Scientist: The target is arsenate reductase from Weissella, possibly just one domain: MKHQDGLELYVVGTRKQRKVSKQVADFLQQHHLTYRLIQVKQAFPMSFSEFCEVLAWTNKATRDKEILALTMSEQQHRLFSQPNKVTGPIIVQWRDNEIVKAKFGIVDLEMFISKDERHRHLCSALDELQRADMREYATTNHEKAVVRSQNCGW

The starting design is a 66-residue minibinder: SNALERAVYELTQHASNSPTSEAIDIIFEIWDLMDDLEEEGDDSKSSKEKAARIRALAEELIRALQ

Here is the predicted structure of the unmutated complex.
């Protein structure tokens, strides 16, 4: 199957699961990451082999006790055929039609943000604070400029 | 209902490629309402109200894409 490079957010499951998926989407928006949003209802838009590679990124792809009692191979097939049994959401990073990394749920999403991108965002925020200070009357805002710079410094 | 479902599916698929924050809010509400319609069937007052809400959200999504 041919995959476009970039991030895909797979939204699986019921309304409760979509609520978690919305939180992940909000994180991606907050950090200005480009991605494709994909609702998974009947089937994952990937091969079984690709799906098994995604599953290797987690120890907890399902909470269904009947599926957890099966062998690993049986679990892989059941989850591929029954997407509503997968605990999502899933972020997959594609490059050259291969999986670079994947993540289940909401934990550790910062793995998708480059160190340089985080640094550039911080520098841009500091530049904006400095420009705002230059617009304000200098004598009354010196302490504000120092505080604003320190707020971006964390 | 079938025509609405197909039109909404196609619209949300287009909007889901690099969506804006506004589009995400709309898309997730549409998906939740569509699930509710699948569970309730077509004849209830509640189902008709949800279908009307979905149409309004779809119009809002179209405007957000422009």
């Amino acid at each position: 199957m041919k995959h476009q490079d970039g991030l895909e957010l797979y939204v699986v499951g019921t309304r409760k699961q979509r609520k978690v998926s919305k939180q992940v989407a909000d994180f991606l928006q907050q950090h200005h990451l480009t991605y494709r949003l994909i609702q998974v209802k009947q089937a994952f838009p990937m091969s079984f082999s690709e799906f098994c590679e995604v599953l290797a990124w987690t120890n907890k792809a399902t909470r269904d006790k009947e599926i957890l009692a099966l062998t690993m191979s049986e679990q892989q097939h059941r989850l591929f055929s029954q997407p509503n049994k997968v605990t999502g959401p899933i972020i997959v990073q594609w490059r050259d039609n291969e999986i670079v990394k994947a993540k289940f749920g909401i934990v550790d999403l910062e793995m998708f943000i480059s160190k340089d991108e985080r640094h550039r965002h911080l520098c841009s925020a500091l530049d904006e604070l400095q420009r705002a200070d230059m617009r304000e009357y200098a004598t009354t805002n010196h302490e504000k400029a120092v505080v604003r710079s320190q707020n971006c410094g964390w | 209902s079938n025509a609405l479902e197909r039109a909404v599916y196609e619209l949300t698929q287009h909007a889901s490629n690099s969506p804006t924050s506004e589009a995400i809010d709309i898309i997730f509400e549409i998906w939740d309402l569509m699930d509710d319609l699948e569970e309730e069937g077509d004849d209830s007052k509640s189902s008709k109200e949800k279908a009307a809400r979905i149409r309004a959200l779809a119009e809002e999504l179209i405007r957000a894409l422009q």

Where does it sit?

Colleague: Its second helix lies against the target's helical residues Arg15, Arg18 and Lys22 and strand residues Val11, Leu37 and Gln39. The end of its first helix and the following loop run alongside target Tyr35 to Leu37. All structures and outcomes here are model predictions, untested by experiment.

Scientist: What does Ser18His do in the binder's loop?

Colleague: The model rates it more likely to bind, making it the running best. Histidine keeps serine's backbone hydrogen bond with target Tyr35 and adds packing against target Thr34, probably because its ring reaches farther.

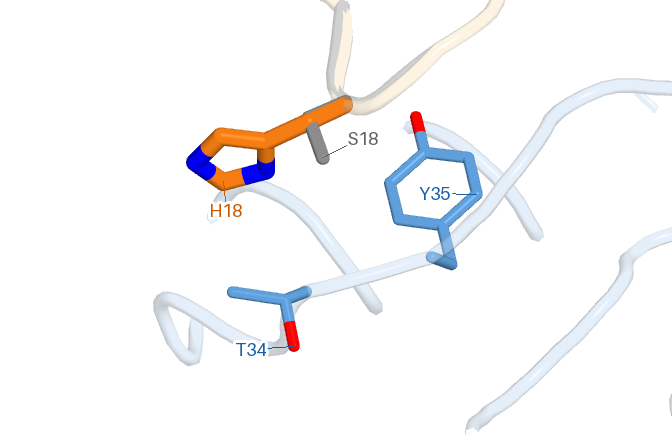
Ser18His beside target Thr34 and Tyr35, with the old side chain gray, the new one orange and target residues blue. Dashes in these pictures mark polar contacts in a single prediction; the discussion ignores those that don't recur across predictions.

Scientist: And Ser16Leu/Pro19Tyr/Asp35Trp?

Colleague: That variant is far less likely to bind, by the model, and has no reliable placement. Previously, Ser16 and Pro19 made backbone hydrogen bonds to target Leu37 and Gln29, while Asp35 paired with target Arg18 and Lys41. Three larger side chains may crowd the interface, but their effects can't be separated.

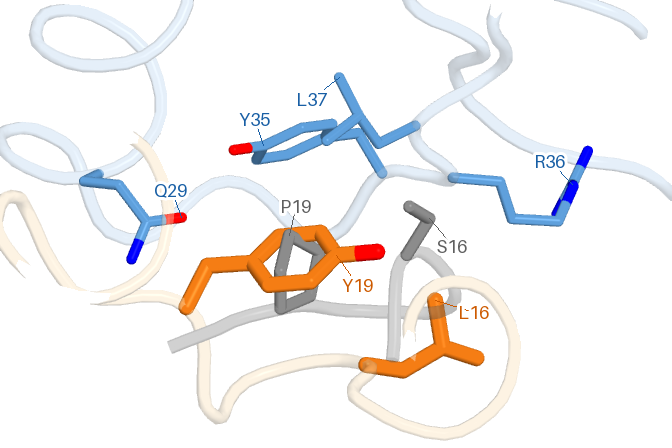
Pro19Tyr and Ser16Leu with target Gln29, Tyr35, Arg36 and Leu37.

Scientist: What about Ser21Glu/Phe28Ile/Glu38Ala, in the second helix?

Colleague: Predicted binding becomes much less likely, with no dependable pose. Ser21 only grazed target Gln29, and Glu38 paired with target Lys41, but Phe28 nestled among target Val11, Arg18, Ser21, Lys22 and Leu37. Losing that broad ring is a plausible cause, though it isn't tested alone.

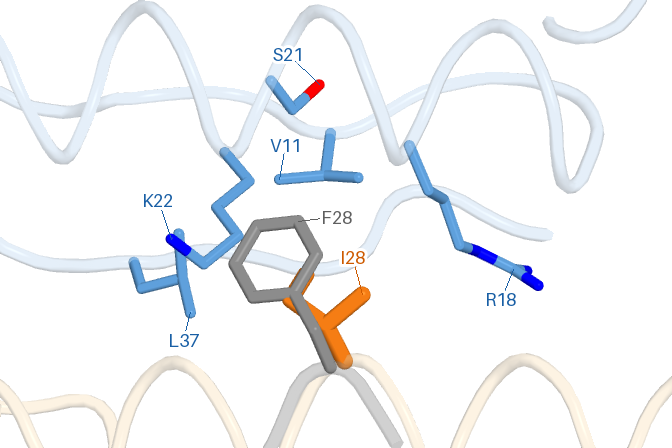
Phe28Ile with target Val11, Arg18, Ser21, Lys22 and Leu37.

Scientist: Ser21Pro by itself?

Colleague: It is less likely to bind, by the model. Proline packs against target Gln29 more than serine did, and binder Asp32 gains a salt bridge with target Arg15. Those contacts don't explain the decline, so we keep serine.

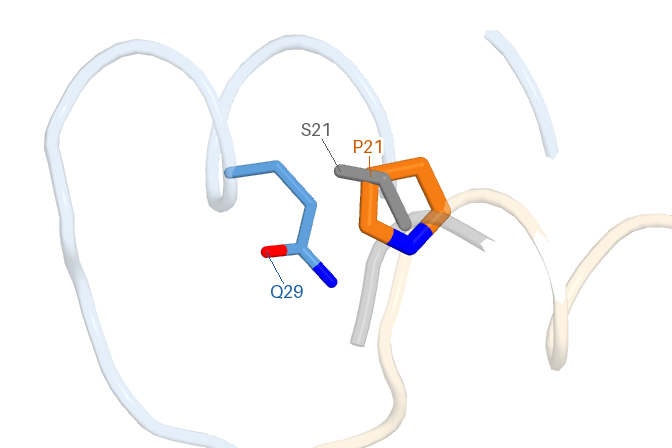
Ser21Pro beside target Gln29.

Scientist: How does Asn17Leu fare, at the end of the first helix?

Colleague: The predicted chance of binding falls. Both side chains only brush target Tyr35 and Arg36, so leucine adds greasy surface with little to bury it against. Binder His18 also loses its backbone bond with Tyr35, though that needn't be the cause.

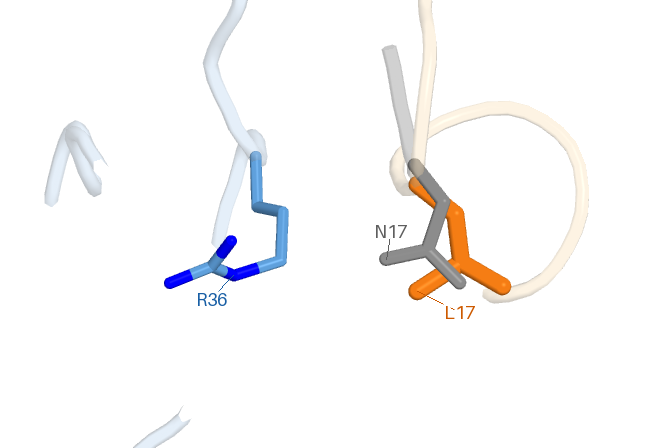
Asn17Leu beside target Arg36.

Scientist: And its neighbor, Ser16Gly?

Colleague: This one is more likely to bind, by the model, and becomes the running best. Glycine retains the backbone hydrogen bond with target Leu37 but gives up serine's packing there, and His18's bond with target Tyr35 disappears. Fewer contacts don't explain a gain; perhaps glycine lets the helix end settle more comfortably against the strand.

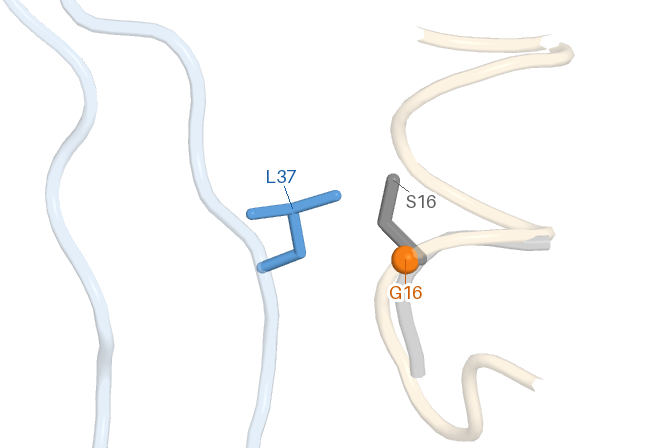
Ser16Gly beside target Leu37.

Scientist: What happens with Asp35Asn, in the second helix?

Colleague: The model finds it far less likely to bind. Neutral asparagine loses the salt bridge with target Arg18 and scarcely reaches target Gln39 and Lys41. Binder Trp31 and Asp32 lose their hydrogen bonds to target Gln39 and Arg15, although His18 regains its contacts. That wider disturbance may matter more than the charge itself.

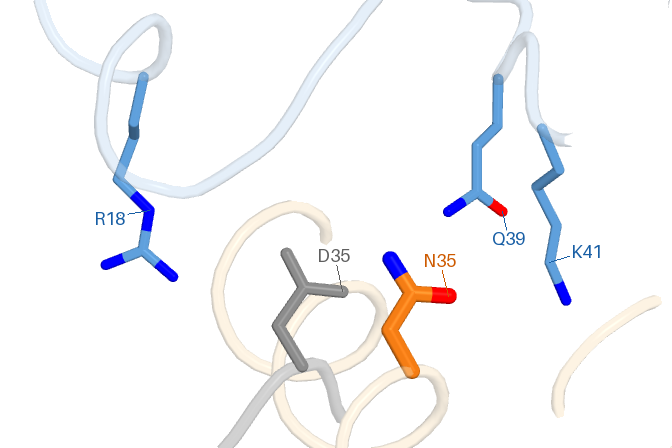
Asp35Asn with target Arg18, Gln39 and Lys41.

Scientist: Asn17Pro?

Colleague: Binding is predicted to be much less likely, and no convincing pose emerges. Asparagine hardly engaged target Tyr35 and Arg36, so I suspect the backbone: proline lacks an amide hydrogen and could distort the helix end beside Gly16.

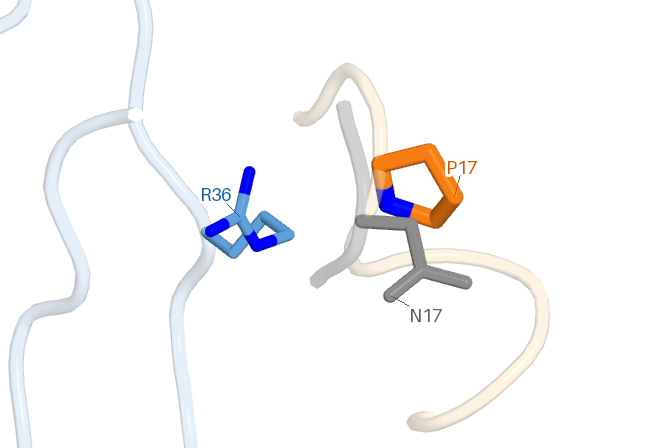
Asn17Pro, laid onto the earlier design's pose, beside target Arg36.

Scientist: What does Asp32Glu do?

Colleague: The predicted likelihood stays about the same, so we keep aspartate. It had a salt bridge with target Arg18, plus packing and a backbone hydrogen bond with target Arg15. Glutamate pairs with both arginines, and binder Asp35 and Glu39 gain contacts with Arg15. These flexible arginines seem to accommodate either acid.

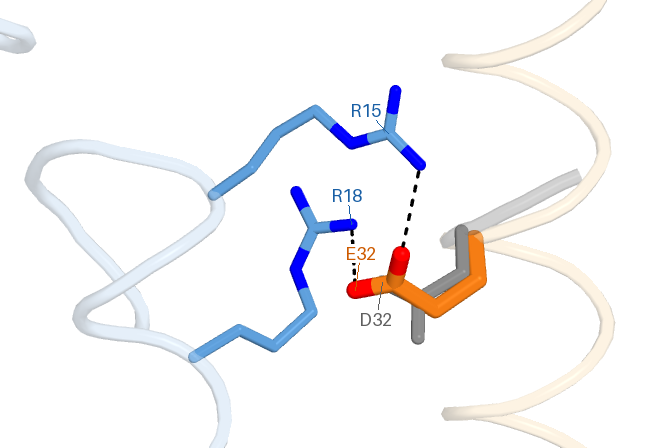
Asp32Glu with target Arg15 and Arg18.

Scientist: And Asn17Phe/Phe28Met/Glu38Ile?

Colleague: Far less likely to bind, by the model, which can't place it with confidence. The substitutions replace a lightly touching asparagine, the ring against target Val11 and Leu37, and the acid facing target Lys41. Flexible methionine may fill the ring's space poorly, but the other two could contribute.

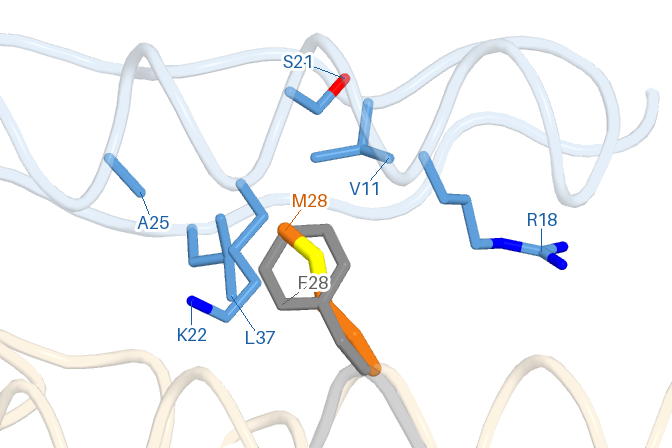
Phe28Met with target Val11, Arg18, Ser21, Lys22, Ala25 and Leu37.

Scientist: How about Ser21Thr/Ile24Arg/Asp35Val?

Colleague: The modelled chance of binding drops sharply. Thr21 and Arg24 both hydrogen-bond to target Gln29, and Arg24 pairs with target Asp26, but isoleucine's packing on target Lys22 is gone. Val35 has only slight contact with target Arg18, and binder Pro19 and Trp31 lose their hydrogen bonds. The new polar contacts apparently don't compensate, though no single substitution can be blamed.

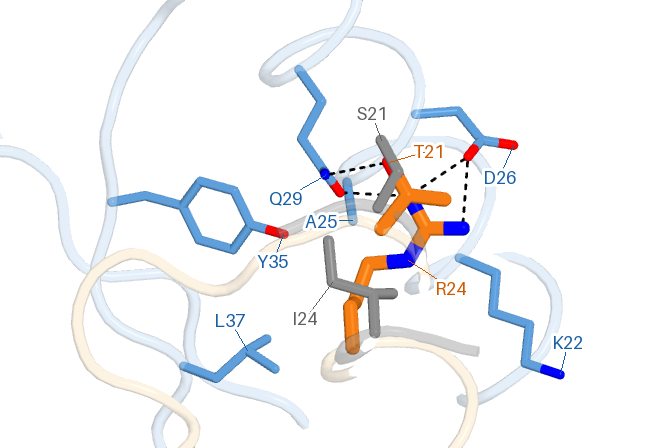
Ile24Arg and Ser21Thr with target Lys22, Ala25, Asp26, Gln29, Tyr35 and Leu37.

Scientist: Glu38Met alone?

Colleague: It is about as likely to bind as the running best, by the model, and isn't retained. The salt bridge with target Lys41 vanishes, and methionine finds no lasting partner. That pair probably contributes little, as is common for exposed charges.

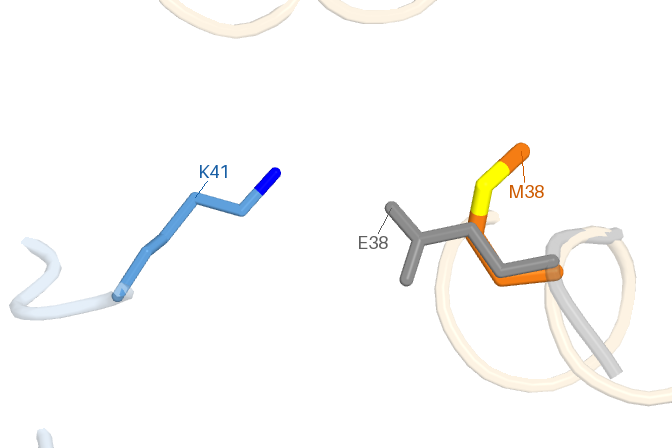
Glu38Met beside target Lys41.

Scientist: What of Asn17Arg/Pro19Trp/Asp25Trp?

Colleague: The model makes this variant much less likely to bind and gives no trustworthy pose. Pro19 had rested on target Tyr35, and Asp25 had paired with target Lys22, despite lying near the like-charged target Asp26. The tryptophans may be too bulky, or Arg17 may repel target Arg36; the cause is unresolved.

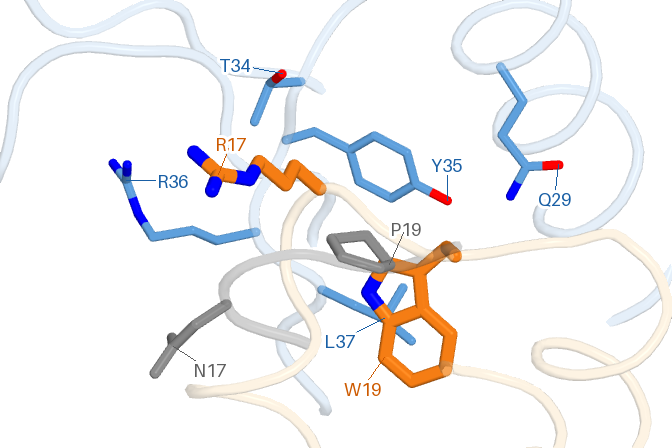
Pro19Trp and Asn17Arg with target Gln29, Thr34, Tyr35, Arg36 and Leu37.

Scientist: And Glu5Gln/Asn17Gln/Asp35Glu?

Colleague: Binding becomes more likely, by the model, and all three enter the running best. The longer Glu35 keeps the salt bridge with target Arg18 while reaching target Thr14 and the backbone of Arg15. Gln5 gives up a salt bridge with target Lys41, against which binder Tyr9 now packs. Gln17 only skims target Gln4, Tyr35 and Arg36. The credit belongs to the set.

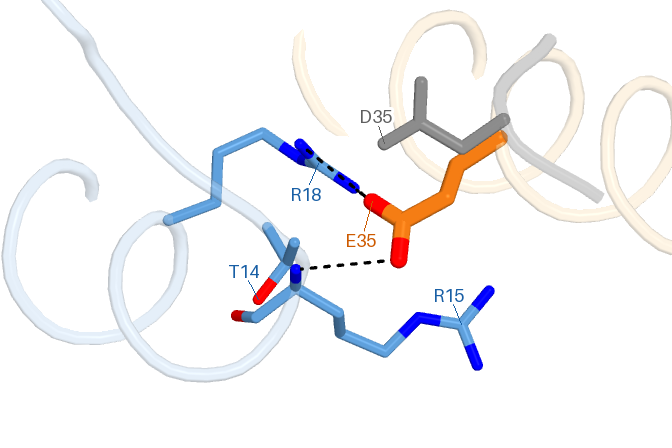
Asp35Glu with target Thr14, Arg15 and Arg18.

Scientist: What does Glu35Ala do from there?

Colleague: Predicted binding is essentially unchanged, and glutamate stays. Alanine loses the contacts with target Thr14 and Arg15 and merely grazes Arg18, while binder Trp31 and Asp32 also lose some contact with those arginines. So an acid isn't essential here in this design. Alanine favors helices more than asparagine or valine does, which might explain the contrast, although the surrounding sequence also differs.

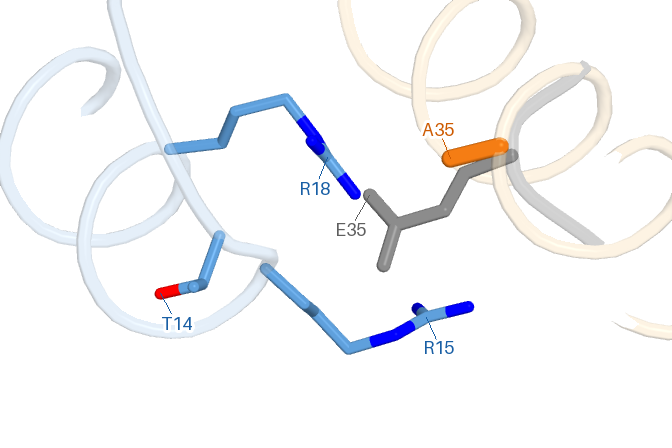
Glu35Ala with target Thr14, Arg15 and Arg18.

Scientist: Ile24Val?

Colleague: The model sees no real change in the likelihood of binding, so isoleucine remains. Valine still packs on target Lys22 but trades target Ala25 for Gln29, to which binder Ser21 gains a backbone hydrogen bond. Either branched hydrophobic side chain seems adequate.

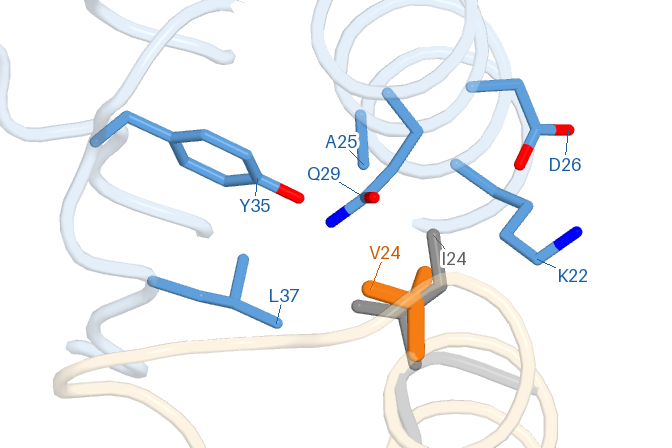
Ile24Val with target Lys22, Ala25, Asp26, Gln29, Tyr35 and Leu37.

Scientist: And Tyr9Glu/Gln13Leu/Gly16Ala, in the first helix?

Colleague: It is less likely to bind, by the model. Tyr9 and Gln13 both hydrogen-bonded to the backbone of target Gln39; Glu9 just brushes target Lys41, and Leu13 has no stable contact. Ala16 keeps the backbone bond with target Leu37 and packs against it, while binder Ile27 loses its packing there. The missing hydrogen bonds or crowding by alanine could be responsible.

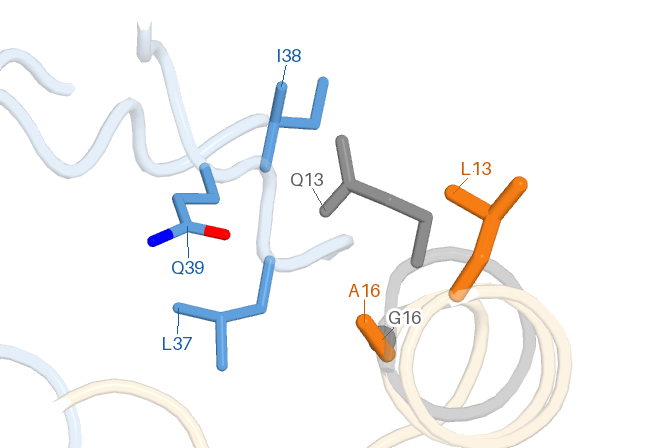
Gly16Ala and Gln13Leu with target Leu37, Ile38 and Gln39.

Scientist: Which design comes out best overall?

Colleague: The one carrying Glu5Gln/Ser16Gly/Asn17Gln/Ser18His/Asp35Glu. By the model, it is far more likely to bind than the start, with a confidently predicted interface. Its sequence is: SNALQRAVYELTQHAGQHPTSEAIDIIFEIWDLMEDLEEEGDDSKSSKEKAARIRALAEELIRALQ

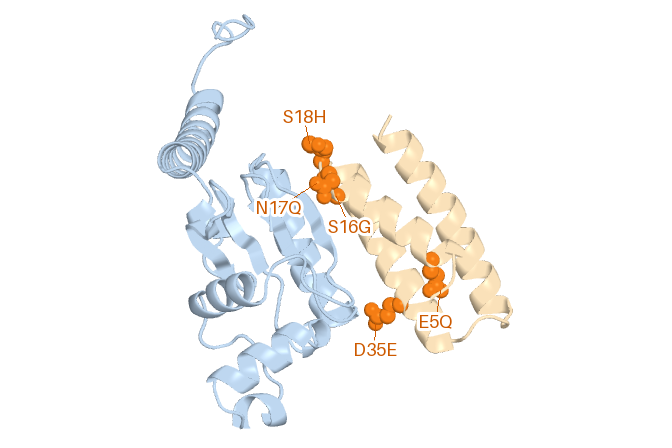
The whole final complex, with the target pale blue, the binder pale orange and side chains that differ from the start as orange spheres.

Scientist: So what does this target want from a binder?

Colleague: The predictions favor aromatic Phe28 and Trp31 over target Val11, Leu37 and Arg18, flanked by hydrophobic Ile27 and isoleucine or valine at binder position 24. Along the target's strand, they favor hydrogen-bonding side chains at binder positions 9 and 13, glycine at 16 and a polar amide at 17, followed by His18 and Pro19 in the loop. Several of these preferences rest only on contacts or combined substitutions.

Either acid at binder position 32 suits target Arg15 and Arg18, while the salt bridges from Glu35 and Glu38 each appear dispensable. The predictions argue against proline at binder positions 17 and 21, leucine at 17 and asparagine at 35, and, less certainly, against replacing Phe28 or adding bulk at 16 and 19.